User: An aspartate on a helix of ribonuclease PH forms a salt bridge with an arginine of this nanobody, in a site otherwise rich in nonpolar contacts.

Target: MRPSRRAPDELRPVTLERGVVKYAEGSCLVKFGDTHVLVTATLEDRLPPWLKGQGRGWVTAEYGMLPRATSERTRREASAGKQSGRTVEIQRLIGRSLRTIINLEALGERQITVDCDVLQADGGTRTASITGAWVALADCVNWMKARNMVKANVLRDNVAAISCGIYNGTPVLDLDYAEDSEAQTDANFVMTGDGRIIEVQGTAEREPFTQDELLALMALAQKGIARLVDLQKLAVA

Starting nanobody: QLQLVESGGGLVQAGGSMRLSCAASRNTTGLIMGWHRQAPGKQRELVAKITRKVTFSADSVKGRFTISRDNTKNTVYLQMNSLKVEDTAVYYCAAQDVLKLETYWGQGTQVTVSS

Modelled complex:
């Protein structure tokens, strides 16, 4: 039995609340159980120099954790003067995941910066971040559409992400921290709303996993992501 | 262009049941389907909505109304039980495309609940 006592195919309780901050054009407070991430989407009329004059925009992401997002305090990366490799990897994953479902030409010569701030970490911060980021981004695009800045086709699809793992020989969906700490295999999947794959990350901690095990994890992830996409749609509807 | 046509409305006594249907002119699988209502002198309010599998219902109808859909028939339903006089309204079917930020409306069907 998994420590969370959830069924193998069961998500943690998920909430997606948009419009939670005053200044950013889009926002989402995403919760996967006790994992809480605040996501903002900020519209800027400027582009990086190498993108100017090409008739299209850009979307980028930044990611960080509050010092007390974990059971023990960690020093702010800004105070330490550098980002960890994990932080850089996660923010690049978020950025490229979002770009796969955005029509950059429809965005115009504008940039949207998505900031993901982990308030509480209990496993799956990167997957919660991607899932909440889509909601914040959609909230921002709606803000732009209301002001006649863009057409309705800026977003090509939803995007969501979820973890899976093999825990005591059983493929299970949506690992919390306790489960992730002891899983034999952990994986993260990023998929579009129509079920196409953007990213598969998988690591065996002990025994290598088989192709059949990977396919079982992918089937669980597809089920979990379909549920998350439904929740995203309800949040922005 | 998506067209929505409601049916099943009419007169019903309080405590009774009624099922509304909404037929769509084409496939609605990727859309959020819903029911709204507008009582005389009031603003249109959300009653219930459904994605692929996930539903939401307004507090005023929770436990009494159930939304469902049959994507093979491009049809969404509202099962209304334990009807009250205050449920009297014109009921509108809606389809929402969250990617395009578009909402399509039916013409509405009258539901009248008599005491």

How do they fit together?

Advisor: Every structure and binding outcome here is computed, not measured. Numbering is sequential along each chain, without an antibody scheme. The bridge joins target Asp230 to binder Arg52 in CDR2. All three CDRs touch the target stretch from Arg227 to Ala237, and CDR3 also reaches another helix at Lys145 and a loop at Asp157. Each round builds on the baseline, the best design so far.

User: Binder Val98 touches target Lys233, Val236 and Ala237, while binder Leu101 meets target Asn142 and Lys145. What consequence does V98L/L101F have for binding?

Advisor: Predicted binding becomes much weaker, with no reliable pose. The larger side chains may crowd CDR3, but their effects cannot be separated.

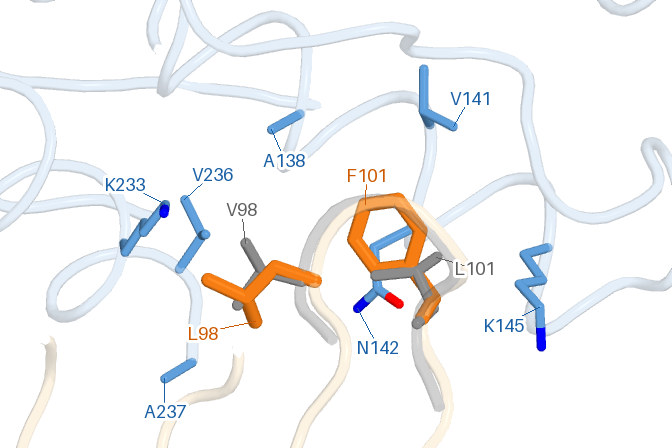
V98L/L101F near target Asn142, Lys145, Lys233 and Val236, with old side chains gray, new ones orange and target residues blue. These views use one predicted model apiece and draw its polar contacts as dashes; only those that persist from model to model count as bonds in the text.

User: In CDR1, Ile32 rests against target Lys233 and Ala237. How does I32F affect the thermodynamic favourability of binding?

Advisor: It is predicted to drop sharply, and the nanobody's placement becomes uncertain. An aromatic ring probably needs more room than this helix end allows.

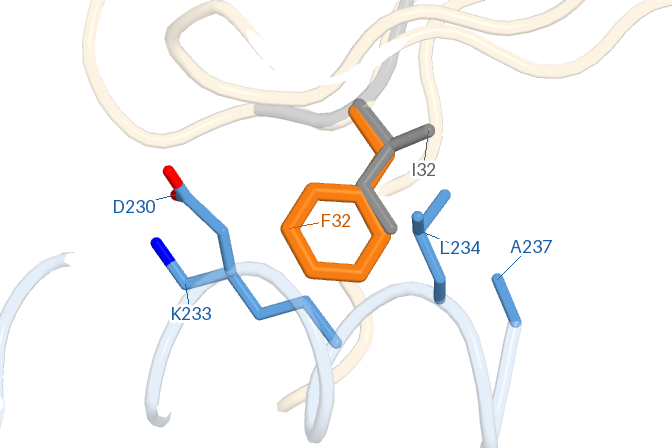
I32F laid onto the baseline pose, beside target Asp230, Lys233, Leu234 and Ala237.

User: CDR3's Gln96 contacts target Ala237, and its Leu101 lies against target Asn142 and Lys145. Does Q96F/L101S give better affinity than the baseline?

Advisor: No, predicted affinity is far poorer, without a dependable pose. Phenylalanine may be too bulky, serine may give up useful nonpolar contact, or both.

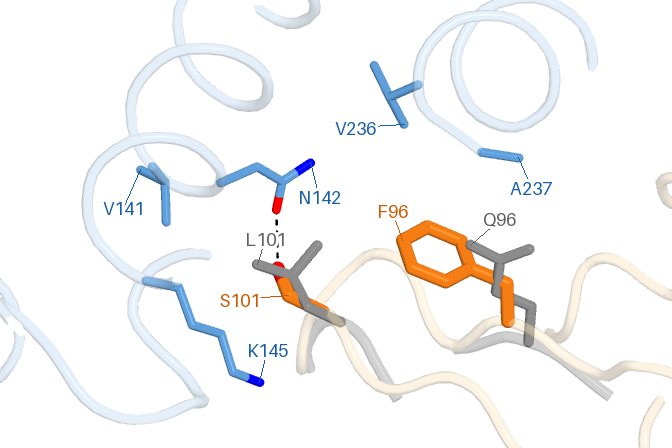
Q96F/L101S with target Asn142, Lys145, Val236 and Ala237.

User: Val54 in CDR2 sits against target Arg227, Asp230 and Leu234. What does V54D do to binding?

Advisor: Modelled binding becomes much weaker, and the new contacts are uncertain. A carboxylate here would likely repel target Asp230 and lose hydration beside Leu234.

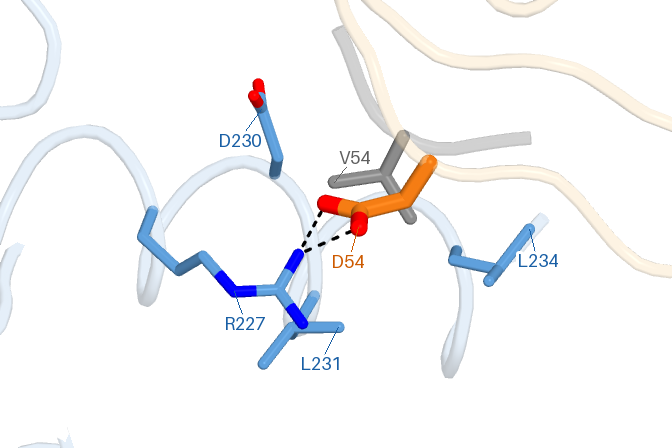
V54D with target Arg227, Asp230, Leu231 and Leu234.

User: Binder Leu99 touches the target loop at Leu155 and Asp157, and binder Leu101 the helix at Asn142 and Lys145. How does L99Q/L101Q affect favourability?

Advisor: It falls steeply in the prediction, leaving no trustworthy pose. Polar amides replace hydrocarbon, which suggests that at least one position relies on nonpolar packing.

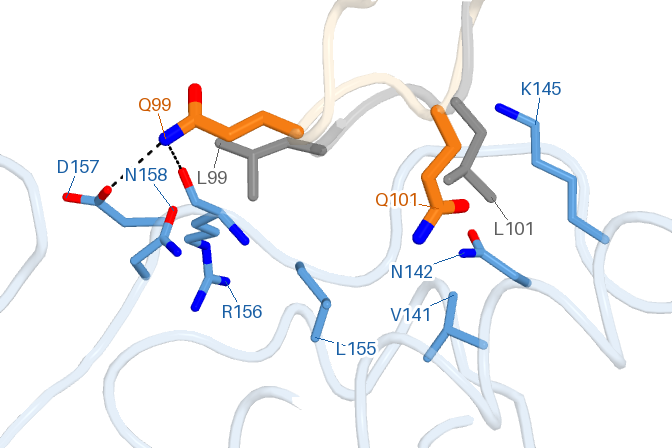
L99Q/L101Q with target Asn142, Lys145, Leu155 and Asp157.

User: Does V54Y, replacing the binder valine beside target Arg227, Asp230 and Leu234, improve affinity?

Advisor: No, expected affinity is poorer, though the loss is smaller than with aspartate. The pose is again unresolved. Tyrosine avoids the charge, but its ring may fit badly against the helix.

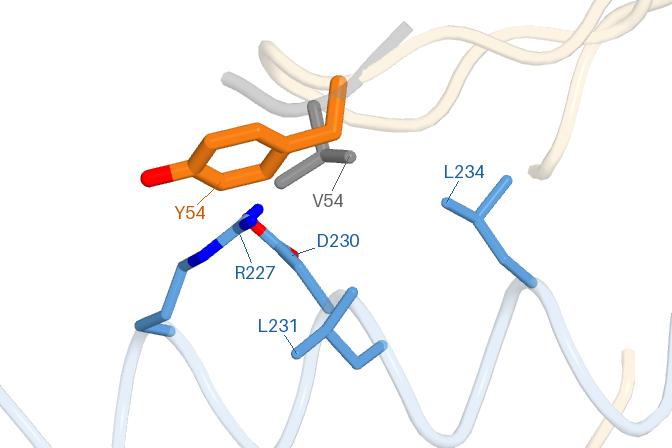
V54Y with target Arg227, Asp230, Leu231 and Leu234.

User: I32V removes one carbon from the binder side chain touching target Lys233 and Ala237. What is the consequence for binding?

Advisor: Predicted binding becomes much stronger, and I32V enters the baseline. Valine keeps both contacts, while binder Arg52 loses its packing against target Asp230. The contacts alone do not explain the gain; the shorter side chain may simply fit a tight space better.

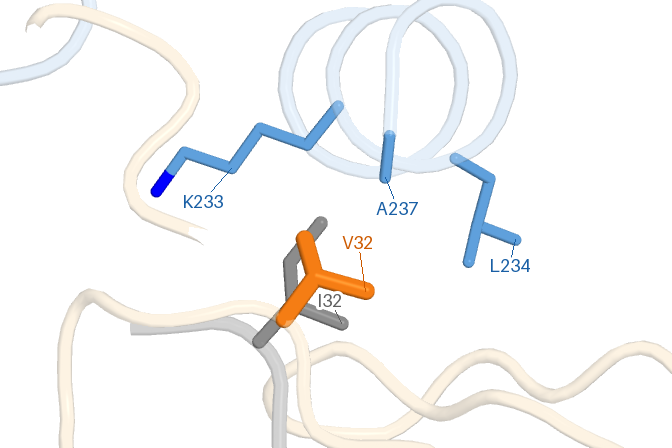
I32V with target Lys233, Leu234 and Ala237.

User: With binder Val32 now against target Lys233 and Ala237, how does V32M affect favourability?

Advisor: Computed favourability goes down a long way, and no convincing pose emerges. Methionine is nonpolar but longer, consistent with limited room here.

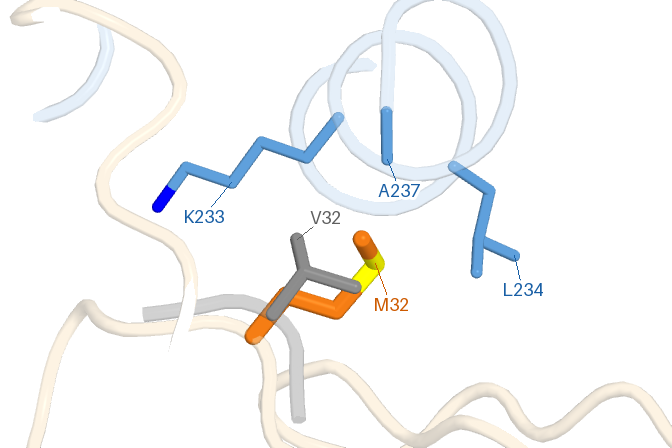
V32M with target Lys233, Leu234 and Ala237.

User: Lys49 in CDR2 leans on target Leu234 and hydrogen-bonds to the backbone there and at Ala237. Does K49L give better affinity?

Advisor: No, predicted affinity is about equal, so the baseline keeps lysine. Leucine still touches target Leu234 but cannot make those hydrogen bonds, and binder Val98 loses contact with target Ala237. Perhaps the bonds only just repay the cost of stripping water from lysine.

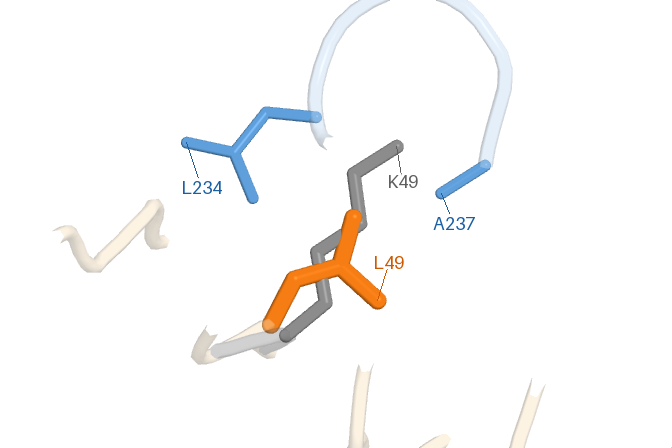
K49L with target Leu234 and Ala237.

User: What happens to binding with V32D, at the binder valine that meets target Lys233 and Ala237?

Advisor: It is predicted to become far weaker, with no reliable placement. Small size is apparently not enough: burying a charge probably costs more than the nearby target lysine can return.

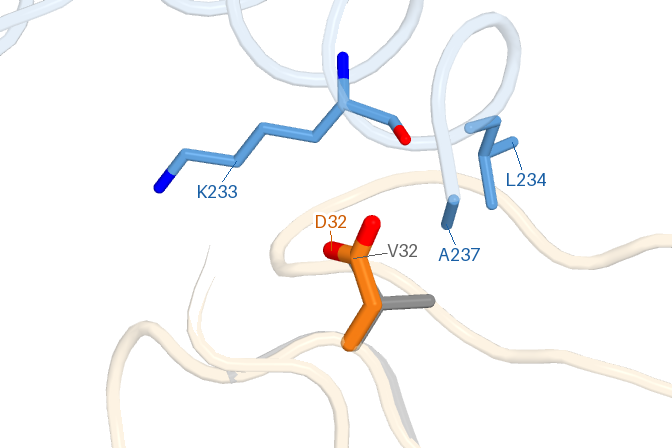
V32D laid onto the baseline pose, beside target Lys233, Leu234 and Ala237.

User: Ile50 in CDR2 only grazes target Leu234, whereas binder Val98 contacts target Lys233, Val236 and Ala237. How does I50Y/V98I affect favourability?

Advisor: Predicted favourability drops greatly. Binder Tyr50 remains marginal to the interface, and Ile98 keeps target Val236 and Ala237 but loses Lys233. Binder Thr51 loses its hydrogen bond to target Asp230, while binder Leu99 gains contact with target Leu155. Extra bulk from either replacement may shift the loops.

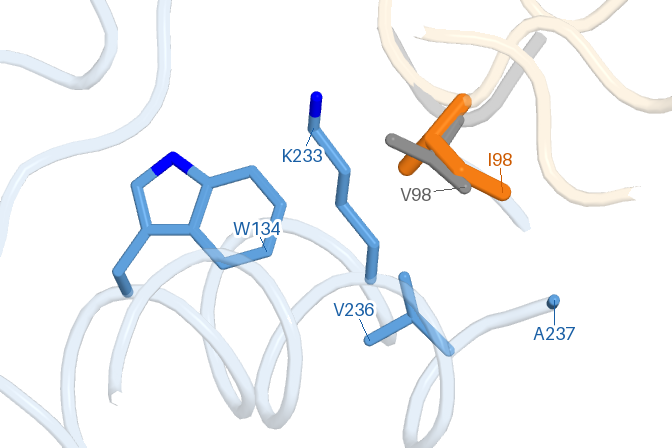
V98I with target Trp134, Lys233, Val236 and Ala237.

User: Gly30 in CDR1 hardly reaches target Lys233. Does G30S improve on the baseline's affinity?

Advisor: No, computed affinity is about the same, and glycine stays. Serine makes equally little contact, so this position probably contributes little directly.

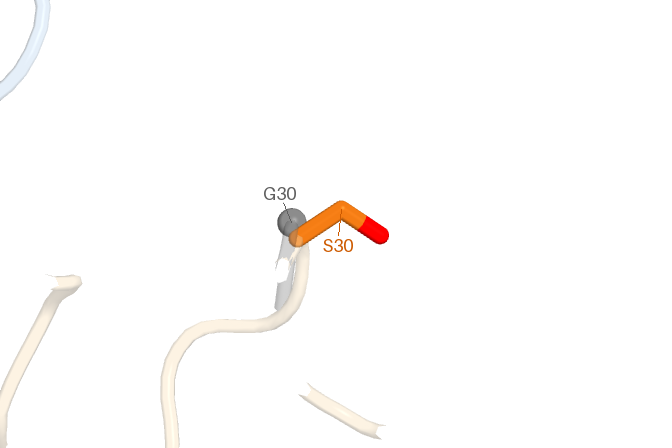
G30S, with no target residue close enough to be drawn.

User: Binder Lys53 has no consistent target contact, while its neighbour Val54 meets target Arg227, Asp230 and Leu234. What consequence does K53D/V54L have?

Advisor: Modelled binding becomes stronger, and both replacements join the baseline. Leucine keeps valine's contacts and adds target Leu231. Binder Asp53 puts a like charge near target Asp230, and binder Thr51 loses its hydrogen bond to that residue. Fuller nonpolar packing may outweigh these costs, but neither replacement is tested alone.

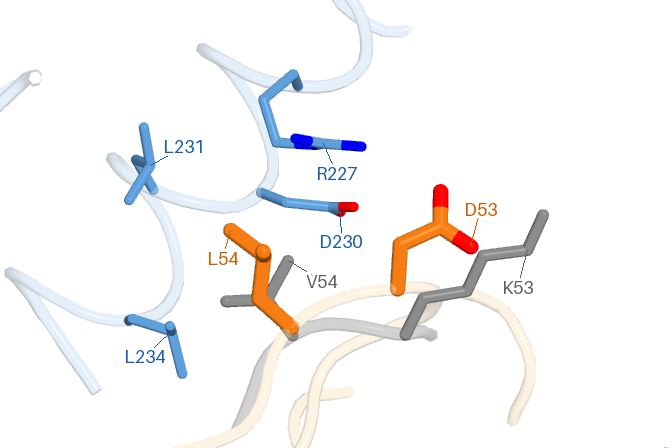
K53D/V54L with target Arg227, Asp230, Leu231 and Leu234.

User: Binder Leu99 now touches target Asp157. Binder Leu101 lies against target Val141, Asn142 and Lys145, and its backbone hydrogen-bonds to that lysine. How does L99F/L101D affect favourability?

Advisor: It is predicted to go down. Binder Phe99 spreads across target Trp134 and Leu155 through Asn158, adding a backbone hydrogen bond with Asn153. However, binder Asp101 only brushes target Lys145 and Ala152, and binder Lys100 loses its backbone hydrogen bond to target Lys145. Losing hold of the helix seems to outweigh the added loop contact.

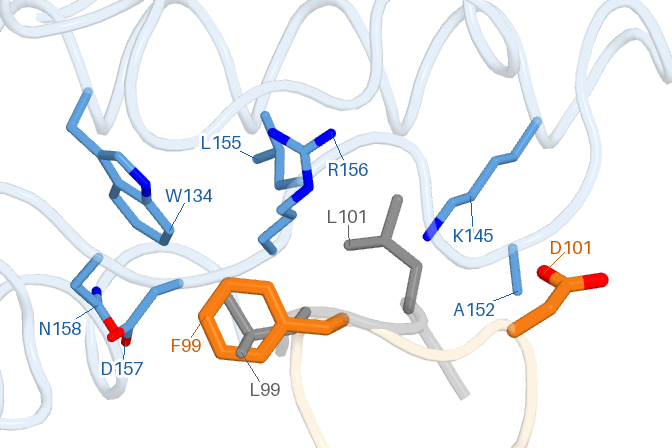
L99F/L101D with target Trp134, Lys145, Ala152, Leu155 and Asp157.

User: Thr51 in CDR2 rests on target Asp230 and Leu234. Does T51S give better affinity than the baseline?

Advisor: Yes, predicted affinity is better, and T51S is carried forward. Serine keeps both contacts and restores the hydrogen bond to target Asp230, against which binder Arg52 packs again. Dropping the methyl group probably lets the hydroxyl approach more easily.

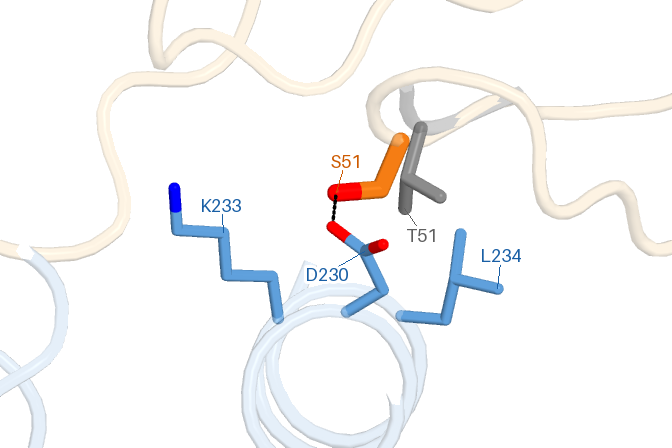
T51S with target Asp230, Lys233 and Leu234.

User: Binder Ser51 hydrogen-bonds to target Asp230 and touches Leu234, while Glu102 in CDR3 skims target Lys145. What does S51K/E102V do to binding?

Advisor: Predicted binding becomes much weaker, and the pose is uncertain. Lysine complements aspartate in charge but may be too long for serine's place. E102V could also contribute.

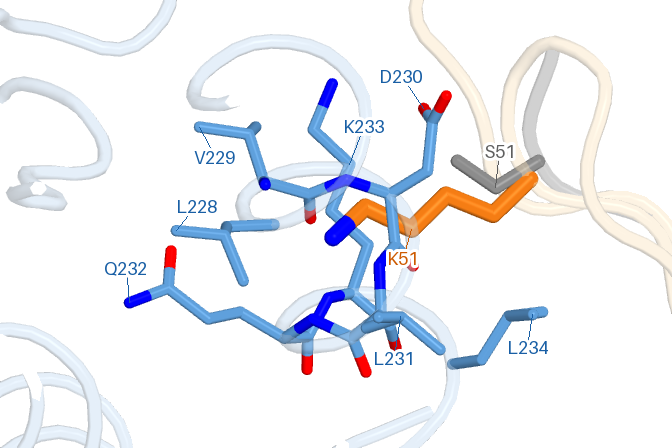
S51K laid onto the baseline pose, beside target Asp230, Leu231, Lys233 and Leu234.

User: Which design ranks highest overall?

Advisor: The I32V/T51S/K53D/V54L variant, which has a confidently modelled interface and far better predicted binding than the start.

Its sequence: QLQLVESGGGLVQAGGSMRLSCAASRNTTGLVMGWHRQAPGKQRELVAKISRDLTFSADSVKGRFTISRDNTKNTVYLQMNSLKVEDTAVYYCAAQDVLKLETYWGQGTQVTVSS

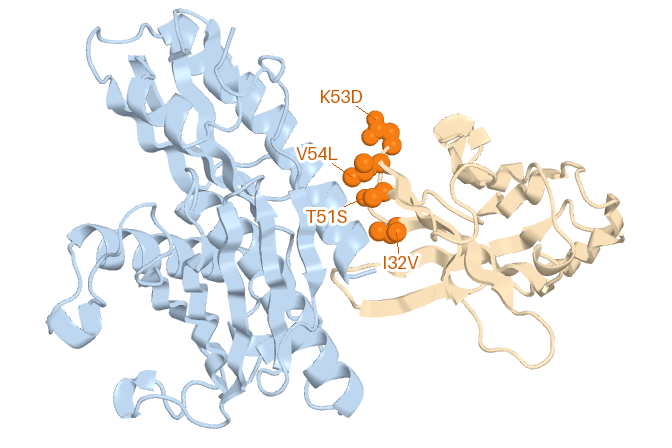
The whole final complex, target pale blue and binder pale orange, with side chains that differ from the start as orange spheres.

User: What does this target want from a binder?

Advisor: The predictions favour closely sized side chains along the target's Arg227 to Ala237 stretch. On the binder, that means small, nonpolar Val32, a compact hydroxyl at Ser51 beside the Arg52 salt bridge, and aliphatic Leu54, whose support comes only in combination with Asp53. In CDR3, they favour keeping Val98 against the same stretch, Leu99 on the target loop, and Leu101 and the Lys100 backbone at target Lys145, although the CDR3 evidence comes from paired replacements.

Binder positions 30 and 49 tolerate the replacements tried. The predictions argue against extra bulk or negative charge at 32, aspartate or tyrosine at 54 and, less certainly, a long side chain at 51, a larger one at 98 or a polar one at 101.